# An antibody against the N-terminal face of a DUF5615 protein

The most distinctive residue of this site is the target's opening methionine, which offers an antibody both a flexible hydrophobic side chain and an exposed stretch of backbone. The target is a bacterial DUF5615 domain-containing protein, and the binder is an antibody Fv. All structures here are predictions, and every binding outcome is computed from them rather than measured.

Target sequence: MRILLDENVDRRLKRDFTGGHEVVTVAEAGWVGKSNGEFLKLAEREFDVLLSTDKGIPHQQNLSGFDLTVLLLRARSNAYEDLAPLMDEVNAALESVESGTVVRISSDR

Starting Fv: VH: QVQLQQPGAELVKPGASVKLSCKASGYTFTAYPMHWVKQRPGRGLEWIGRINTFNGKAKYNEKFKSKATLTVDKPSSTAYMQLSSLTSEDSAVYYCARLPVTIIPDTDYWGQGTTLTVSS VL: QAVVTQESALTTSPGETVTLTCRSSTGPIGLLALANWVQEKPDHLFTGLIGGTNKRDPGVPARFSGSLIGDKAALTITGAQTEDEAIYFCALLYSKRFVFGGGTKLTVL

Predicted complex (target, then binder):
């Protein structure tokens, strides 16, 4: 699948994906500084999955009309060492994602 | 080197079904969707659909939704299109294609096409 | 579903500038879709030229350029060459879906 990493996700996570995906950062796409609404329309056109942190996408946004799956990570911080332990759950979720859905993955137990 | 390998020709009878193959090599098969395109002389190109090669989920042009079924075999890096209830209108050249991300310029890759002839 | 309209045929001469156009029945290109241009030569030899409306694919000669002209997408060949005699298809990308035009036969005399 084609996966976009949001600005708030450490680019080092690219190497923690399994299953054979094309992973692109917002910086590589040239989309740094886009508004959330503008950004989601751009992501939908070219990507299957957006990986972001819990506050990267407004939770009031209706995504049911989008051909995009959004994975939201929640950890103690956005640091690589705090996000990287979630990648096993991310890779598992990618096996069953649905368009127009938001999947939340958290380490707050 | 990216290659999409298709059989050159298929001859089938009206009312039958056919399964066209597209074997990919030279890249990570599961990273990119596979597209299927129909070409008839004088009628241009028609997009049939695309398949997510990682999870096997397909999206179709509404015109082809009852005609075509897209599948993949990940171990062999092969995409398939089954065409059902064949008629003379299904006689065409069928391509598989890996089309690039438009935000990052990259090369389109096309199979050589399979010429399907539906004849009694 | 959108209908994509192209000129059926155009004739030019070596060294001339020629512009091929592409129009969507659903409205202005650039608001609704991204235009892609593909060249077909005998025997079924397809070469991607332009993606994302104006982005030249790798290895494509600089004489090929993509743009928007009003509500239409355009492929401009600046200084046409005899080897540019081919069929040119416009493909509009709508949220990962493609709609092809009927193709333009370009003759270079």
């Amino acid at each position: 699948m084609r996966i976009l990493l949001d600005e708030n996700v450490d680019r080092r996570l690219k190497r923690d994906f399994t299953g054979g995906h094309e992973v692109v950062t917002v910086a590589e796409a040239g989309w740094v500084g886009k508004s959330n609404g503008e950004f989601l329309k751009l992501a939908e056109r070219e990507f299957d999955v957006l990986l972001s942190t819990d506050k990267g996408i407004p939770h009031q946004q209706n995504l049911s009309g989008f051909d995009l799956t959004v994975l939201l990570l929640r950890a103690r911080s956005n640091a690589y060492e705090d996000l990287a332990p979630l990648m096993d759950e991310v890779n598992a979720a990618l096996e069953s994602v649905e368009s127009g859905t938001v999947v939340r993955i958290s380490s707050d137990r | 080197q990216v290659q999409l390998q298709q059989p050159g020709a298929e001859l089938v009878k009206p009312g039958a079904s056919v399964k066209l193959s597209c074997k990919a090599s030279g890249y990570t098969f599961t990273a990119y969707p596979m597209h299927w395109v129909k070409q008839r002389p004088g009628r241009g190109l028609e997009w049939i659909g695309r398949i997510n090669t990682f999870n096997g989920k397909a999206k179709y042009n509404e015109k082809f939704k009852s005609k075509a079924t897209l599948t993949v075999d990940k171990p062999s890096s092969t995409a398939y299109m089954q065409l059902s209830s064949l008629t003379s209108e299904d006689s065409a050249v069928y391509y598989c294609a890996r089309l690039p991300v438009t935000i990052i310029p990259d090369t389109d890759y096309w199979g050589q096409g399979t010429t399907l002839t539906v004849s009694s | 579903q959108a209908v994509v309209t192209q000129e059926s045929a155009l004739t030019t001469s070596p060294g001339e500038t020629v512009t091929l156009t592409c129009r969507s029945s659903t409205g202005p290109i650039g608001l609704l879709a991204l235009a892609n241009w593909v060249q077909e030569k005998p025997d079924h030899l397809f070469t991607g030229l332009i993606g994302g409306t104006n982005k030249r694919d790798p290895g494509v000669p600089a004489r090929f350029s993509g743009s928007l002209i009003g509500d239409k997408a355009a492929l401009t060949i600046t200084g046409a060459q005899t080897e540019d005699e081919a069929i040119y298809f416009c493909a509009l990308l709508y949220s990962k879906r493609f709609v092809f035009g009927g193709g333009t036969k370009l003759t270079v005399l």

H: and L: mark the antibody's heavy and light chains, each numbered sequentially; unprefixed residues belong to the target. At the start, CDR-H1 and CDR-H2 surround Met1 and the loop at Gly20, CDR-H3 meets Glu46, and the light chain reaches Arg45 and Asp67. Each variant is made from, and compared with, the best design so far, called the parent.

## CDR-H3 and the flanking loops

Q: What happens on changing H:threonine 102 to serine and H:isoleucine 103 to threonine?

A: Computed binding goes down sharply. In the parent, H:Thr102 hydrogen-bonds to Glu46, while H:Ile103 rests against Ala29, Trp31, Glu46 and Phe47. The variant cannot be placed reliably, so its contacts are unknown. A small polar threonine may cover that largely hydrophobic patch poorly, though the two substitutions are not separated here.

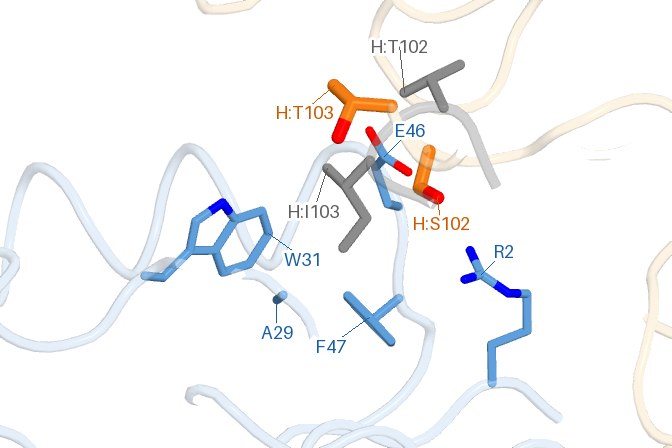
H:threonine 102 to serine and H:isoleucine 103 to threonine, laid onto the parent's pose, with old side chains gray, new ones orange, and the target's Ala29, Trp31, Glu46 and Phe47 blue. Here and below, any dashes link polar atoms that lie close in one sampled model; only those that persist from model to model count as bonds in the text.

Q: How does H:threonine 30 to glutamate fare alongside L:leucine 34 to methionine?

A: The pair is predicted to weaken binding greatly. H:Thr30 hydrogen-bonds to the backbone of Met1, Gly19 and Gly20, and L:Leu34 leans on Arg45; no dependable pose emerges for their replacements. Glutamate lacks a hydroxyl to donate to backbone carbonyls, a plausible cost, but the methionine may contribute too.

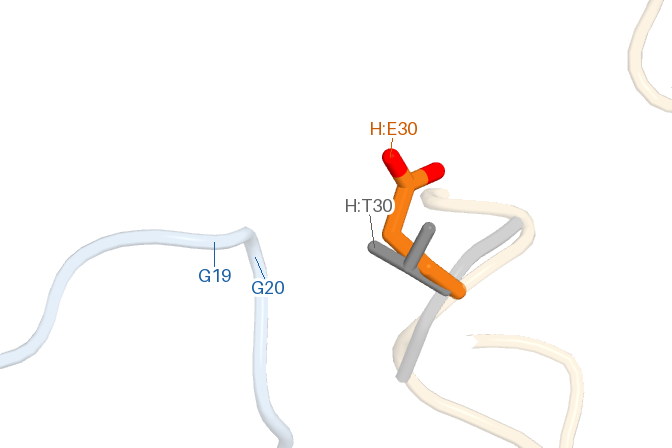
H:threonine 30 to glutamate beside Gly19 and Gly20.

Q: What comes of H:proline 100 to glycine?

A: Predicted binding is stronger, and this variant becomes the parent. The proline in CDR-H3 has no consistent contact with the target, and the glycine only grazes Arg2 and Glu46, while H:Ile103 loses touch with Phe47. These contacts do not explain the gain; a freer backbone may let the loop settle better.

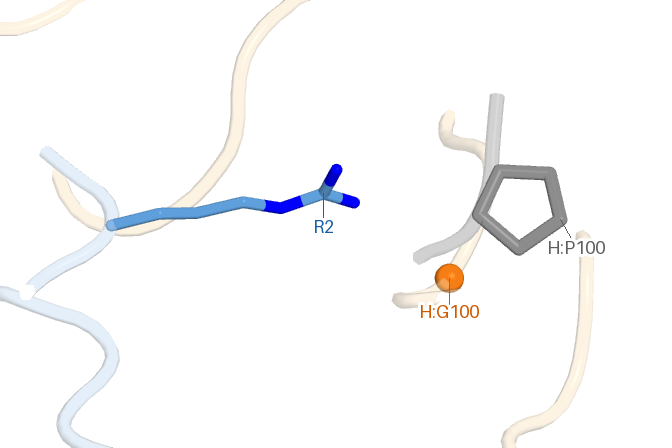
H:proline 100 to glycine near Arg2.

## The surroundings of Arg2 and Arg45

Q: What is the effect of L:leucine 93 to arginine?

A: It is predicted to be neutral, so the leucine stays. The CDR-L3 leucine lies against Glu46, and arginine turns this into a salt bridge. However, it also brings positive charge close to Arg2, and the H:Lys59 salt bridge with Asp67 disappears. The gains and losses may cancel.

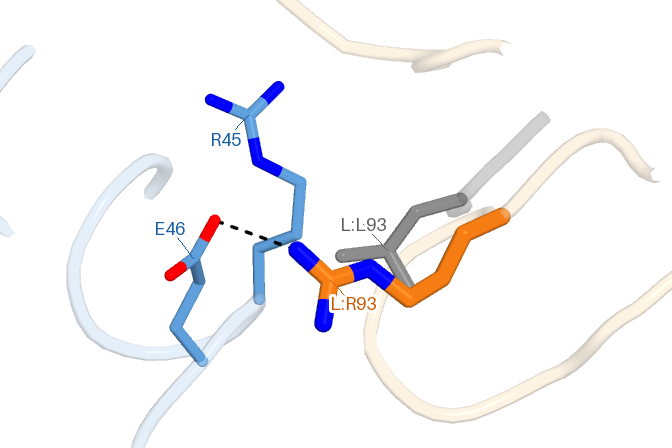
L:leucine 93 to arginine beside Arg45 and Glu46.

Q: And H:tyrosine 32 to tryptophan?

A: Computed binding is about the same, and the tyrosine is kept. This CDR-H1 ring sits against Glu22; the larger indole does likewise and also reaches Arg2. Either aromatic seems to fit.

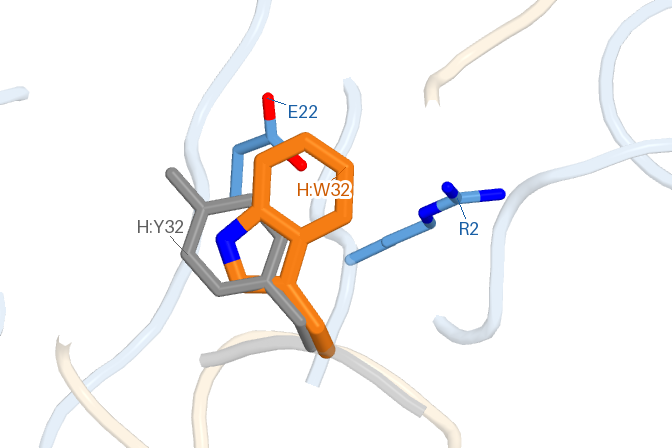
H:tyrosine 32 to tryptophan next to Arg2 and Glu22.

Q: What follows from L:leucine 31 to glutamate with L:tyrosine 94 to serine?

A: Together they are predicted to boost binding, and both carry forward. L:Leu31, in CDR-L1, only brushes Arg45. The glutamate forms a salt bridge with Lys34, contacts Leu42 and hydrogen-bonds to Arg45 through its backbone, although it also approaches the like-charged Glu38. L:Ser94 skims Arg45, where the tyrosine had no lasting contact, and L:Leu32 now meets Lys41. An acid plausibly suits these basic surroundings, but removing the tyrosine could matter as well.

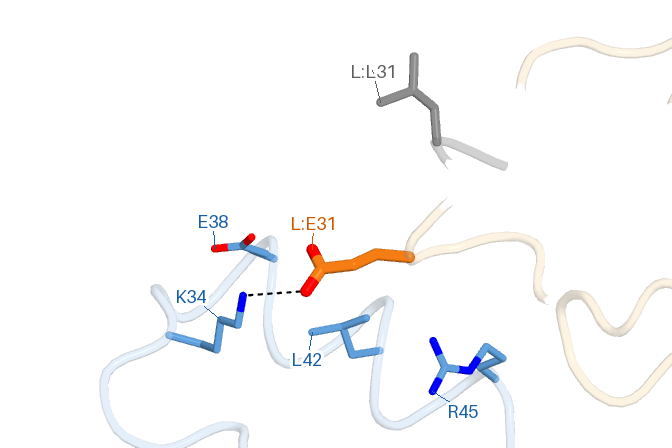
L:leucine 31 to glutamate among Lys34, Glu38, Leu42 and Arg45, with the old binder laid onto the new pose.

Q: Where does H:asparagine 52 to serine, combined with L:lysine 96 to arginine, lead?

A: Computed binding goes down steeply. H:Asn52 presses against Met1, which the shorter serine scarcely reaches. L:Lys96 pairs with Asp67 and hydrogen-bonds to the backbone of Glu44, Phe47 and Asp67; arginine keeps most of this and adds a salt bridge with Asp48, but drops the Glu44 bond. Meanwhile H:Thr30 loses its bonds to Met1 and Gly20. A loosened hold around Met1 may be the cost, though either substitution could cause it.

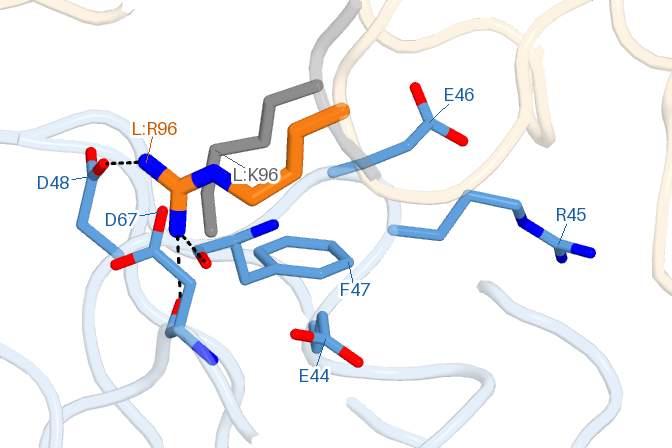
L:lysine 96 to arginine beside Glu44, Phe47, Asp48 and Asp67.

## CDR-H3 from base to tip

Q: What does H:leucine 99 to glycine do?

A: It is predicted to be strongly deleterious. The leucine's backbone hydrogen-bonds to Arg2, and with glycine the complex has no trustworthy pose. Glycine could in principle make the same bond, so the leucine side chain probably supports the loop's shape, especially with H:Gly100 next door.

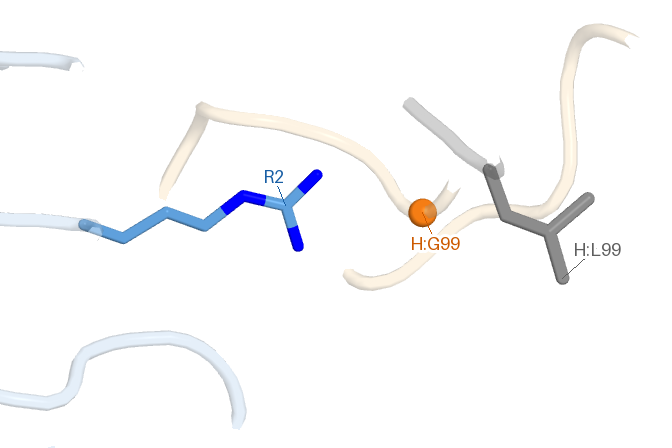
H:leucine 99 to glycine near Arg2, laid onto the parent's pose.

Q: What about H:asparagine 55 to leucine, H:threonine 102 to serine and H:isoleucine 103 to tyrosine together?

A: Computed binding goes up, and all three enter the parent. H:Leu55 settles against Met1 and Glu95, where asparagine only grazed Met1. H:Ser102 keeps the hydrogen bonds to Glu46 and adds one to Arg45. H:Tyr103 retains the isoleucine's contacts with Ala29 and Phe47, trades Trp31 for Val24, and hydrogen-bonds to Glu22. A ring with a hydroxyl seems suited to a hydrophobic patch with an acidic edge, but the credit cannot be divided. Since H:Ser102 is accommodated here, H:Thr103 becomes the likelier cause of the first variant's drop.

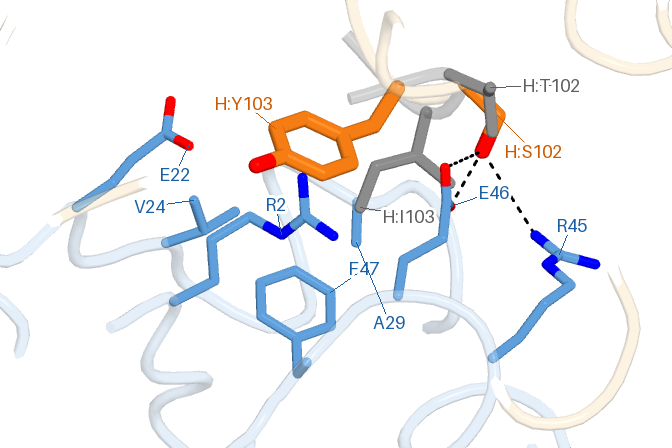
H:isoleucine 103 to tyrosine and H:threonine 102 to serine among Glu22, Val24, Ala29, Arg45, Glu46 and Phe47.

Q: How does the design respond to H:serine 102 to tyrosine and L:serine 95 to methionine?

A: Predicted binding is weaker, so both serines remain. H:Tyr102 lies against Glu46 and keeps its backbone bond there, but loses the serine's side-chain bonds to Arg45 and Glu46. H:Tyr103 also lets go of Glu22. L:Met95, like the serine, only brushes Glu44. The lost hydrogen bonds suggest that a bulky ring fits poorly at H:102, although it is not tested alone.

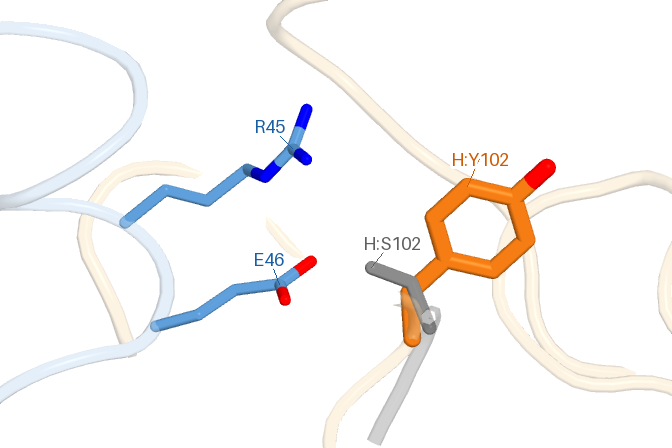
H:serine 102 to tyrosine beside Arg45 and Glu46.

Q: What results from H:alanine 31 to serine, H:serine 102 to threonine and H:tyrosine 103 to glutamate?

A: The set is predicted to diminish binding. H:Ser31 gains a bond to the Gly20 backbone but loses contact with Glu22, and H:Thr102 bonds to Glu46 without reaching Arg45. H:Glu103 gives up Glu22, Val24, Ala29 and Phe47 for Trp31 and a salt bridge with Arg45, close to the like-charged Glu46. Uncovering the hydrophobic patch is a likely cost, though not an isolated one.

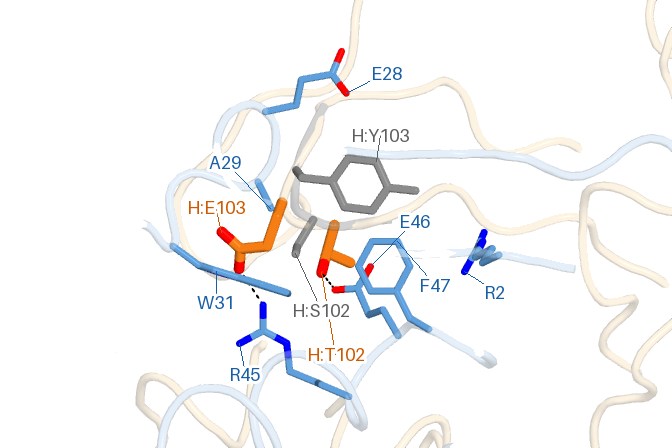
H:tyrosine 103 to glutamate and H:serine 102 to threonine near Ala29, Trp31, Arg45, Glu46 and Phe47.

## The loops around Met1

Q: What happens with H:alanine 31 to leucine plus H:arginine 50 to isoleucine?

A: Predicted binding is far weaker. H:Ala31 fits against His21 and Glu22 with a backbone bond to Gly20, and H:Arg50 forms a salt bridge with Asp67. Neither replacement holds a consistent contact, and neighboring CDR-H1 residues lose Gly20. Crowding by leucine, the missing charge, or both could be responsible.

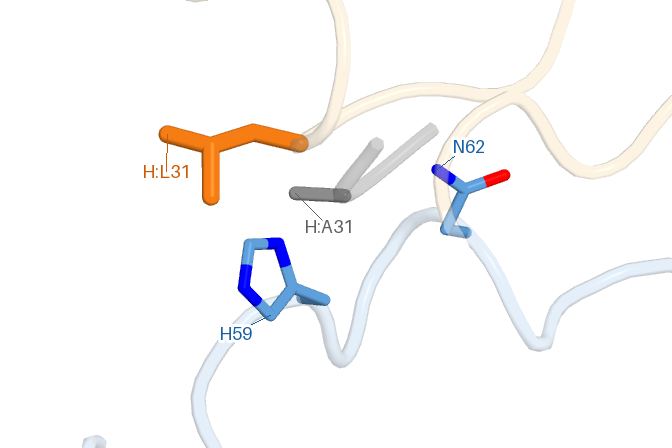
H:alanine 31 to leucine, with the old binder laid onto the new pose and the target's His59 and Asn62 drawn.

Q: How does H:phenylalanine 54 to tryptophan compare?

A: Computed binding is essentially unchanged, and phenylalanine stays. Both rings nestle among Met1, Gly19, His21 and Glu95. Tryptophan adds a hydrogen bond to the Leu94 backbone, perhaps offset by H:Leu55 losing contact with Glu95.

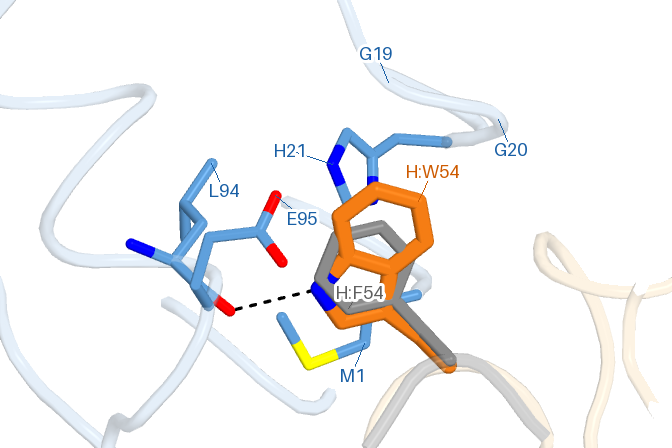
H:phenylalanine 54 to tryptophan among Met1, Gly19, His21, Leu94 and Glu95.

Q: What comes of H:alanine 31 to serine, H:phenylalanine 54 to tyrosine and H:leucine 55 to arginine?

A: They are predicted to weaken binding severely. The pose shifts, and all three positions leave the region around Met1 and Gly20. H:Ser31 now bonds to Arg45, H:Tyr54 lies against Arg45 and Glu46, and H:Arg55 pairs with Asp48. More polar side chains may suit the Met1 surface poorly, but no single substitution can be blamed.

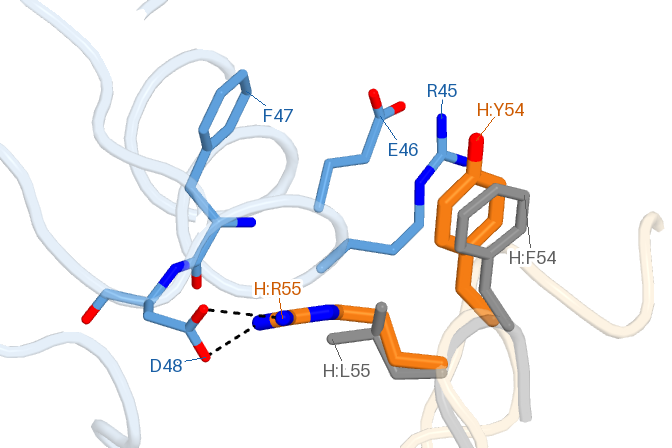
H:phenylalanine 54 to tyrosine and H:leucine 55 to arginine near Arg45, Glu46 and Asp48, with the old binder laid onto the new pose.

Q: What is the effect of H:threonine 30 to serine?

A: It is predicted to be neutral, leaving threonine in place. Serine preserves the bonds to the Met1 and Gly20 backbone and also reaches that of Gly19. The threonine's methyl group appears dispensable.

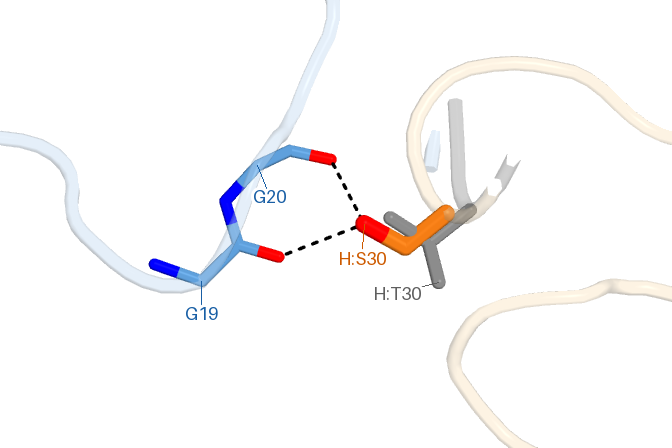
H:threonine 30 to serine beside Gly19 and Gly20.

Q: What about H:leucine 55 to valine, L:leucine 32 to asparagine and L:serine 95 to glycine?

A: Computed binding holds about level, and the parent is retained. H:Val55 keeps Met1 but falls short of Glu95. L:Asn32 only skims Lys41 and Arg45, where leucine rested on Lys41 and Leu42, and L:Gly95 swaps a faint contact with Glu44 for one with Asp67. The lost contacts seem to matter little, at least in this combination.

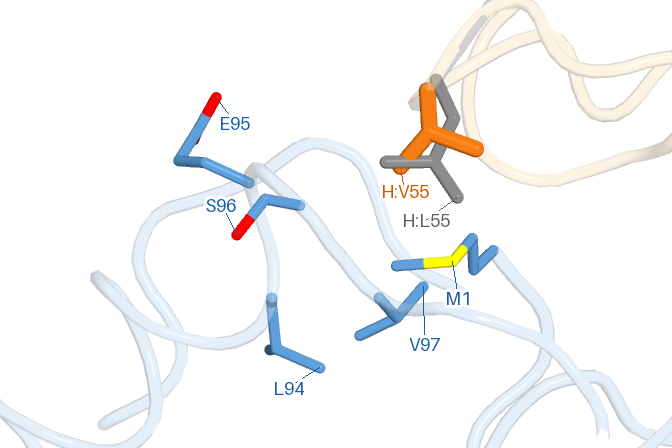
H:leucine 55 to valine near Met1 and Glu95.

## The whole interface

The best design carries H:Leu55, H:Gly100, H:Ser102, H:Tyr103, L:Glu31 and L:Ser94. Its predicted binding is far stronger than that of the starting Fv, and its interface is modelled with confidence.

Final Fv: VH: QVQLQQPGAELVKPGASVKLSCKASGYTFTAYPMHWVKQRPGRGLEWIGRINTFLGKAKYNEKFKSKATLTVDKPSSTAYMQLSSLTSEDSAVYYCARLGVSYIPDTDYWGQGTTLTVSS VL: QAVVTQESALTTSPGETVTLTCRSSTGPIGELALANWVQEKPDHLFTGLIGGTNKRDPGVPARFSGSLIGDKAALTITGAQTEDEAIYFCALLSSKRFVFGGGTKLTVL

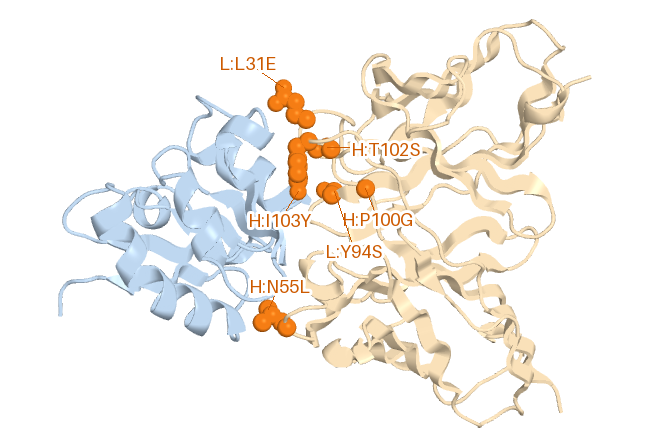
The final complex, with the target pale blue, the binder pale orange and side chains that differ from the start as orange spheres.

Around Met1, the predictions favor phenylalanine or tryptophan at H:54, an aliphatic neighbor at H:55 and retention of H:Asn52. The Gly20 loop is best met by a small hydroxyl side chain at H:30 and alanine at H:31, with an aromatic at H:32 against Glu22.

In CDR-H3, they favor leucine at H:99, glycine at H:100, a small hydrogen-bonding residue at H:102 for Glu46, and tyrosine at H:103 to cover Val24, Ala29 and Phe47. Asp67 is served by the positive charges of H:Arg50 and L:Lys96. Near Arg45, L:Glu31 with L:Ser94 is preferred, although the glutamate's salt bridge with Lys34 does not persist in the final model.

The clearest thing to avoid is glycine at H:99. Bulk at H:31 or H:102, threonine or glutamate at H:103, and charge at H:30 or H:55 are also suspect, though each appears only alongside other substitutions. A new salt bridge alone is no assurance of stronger predicted binding: the favored designs keep their backbone hydrogen bonds and leave the hydrophobic patches covered.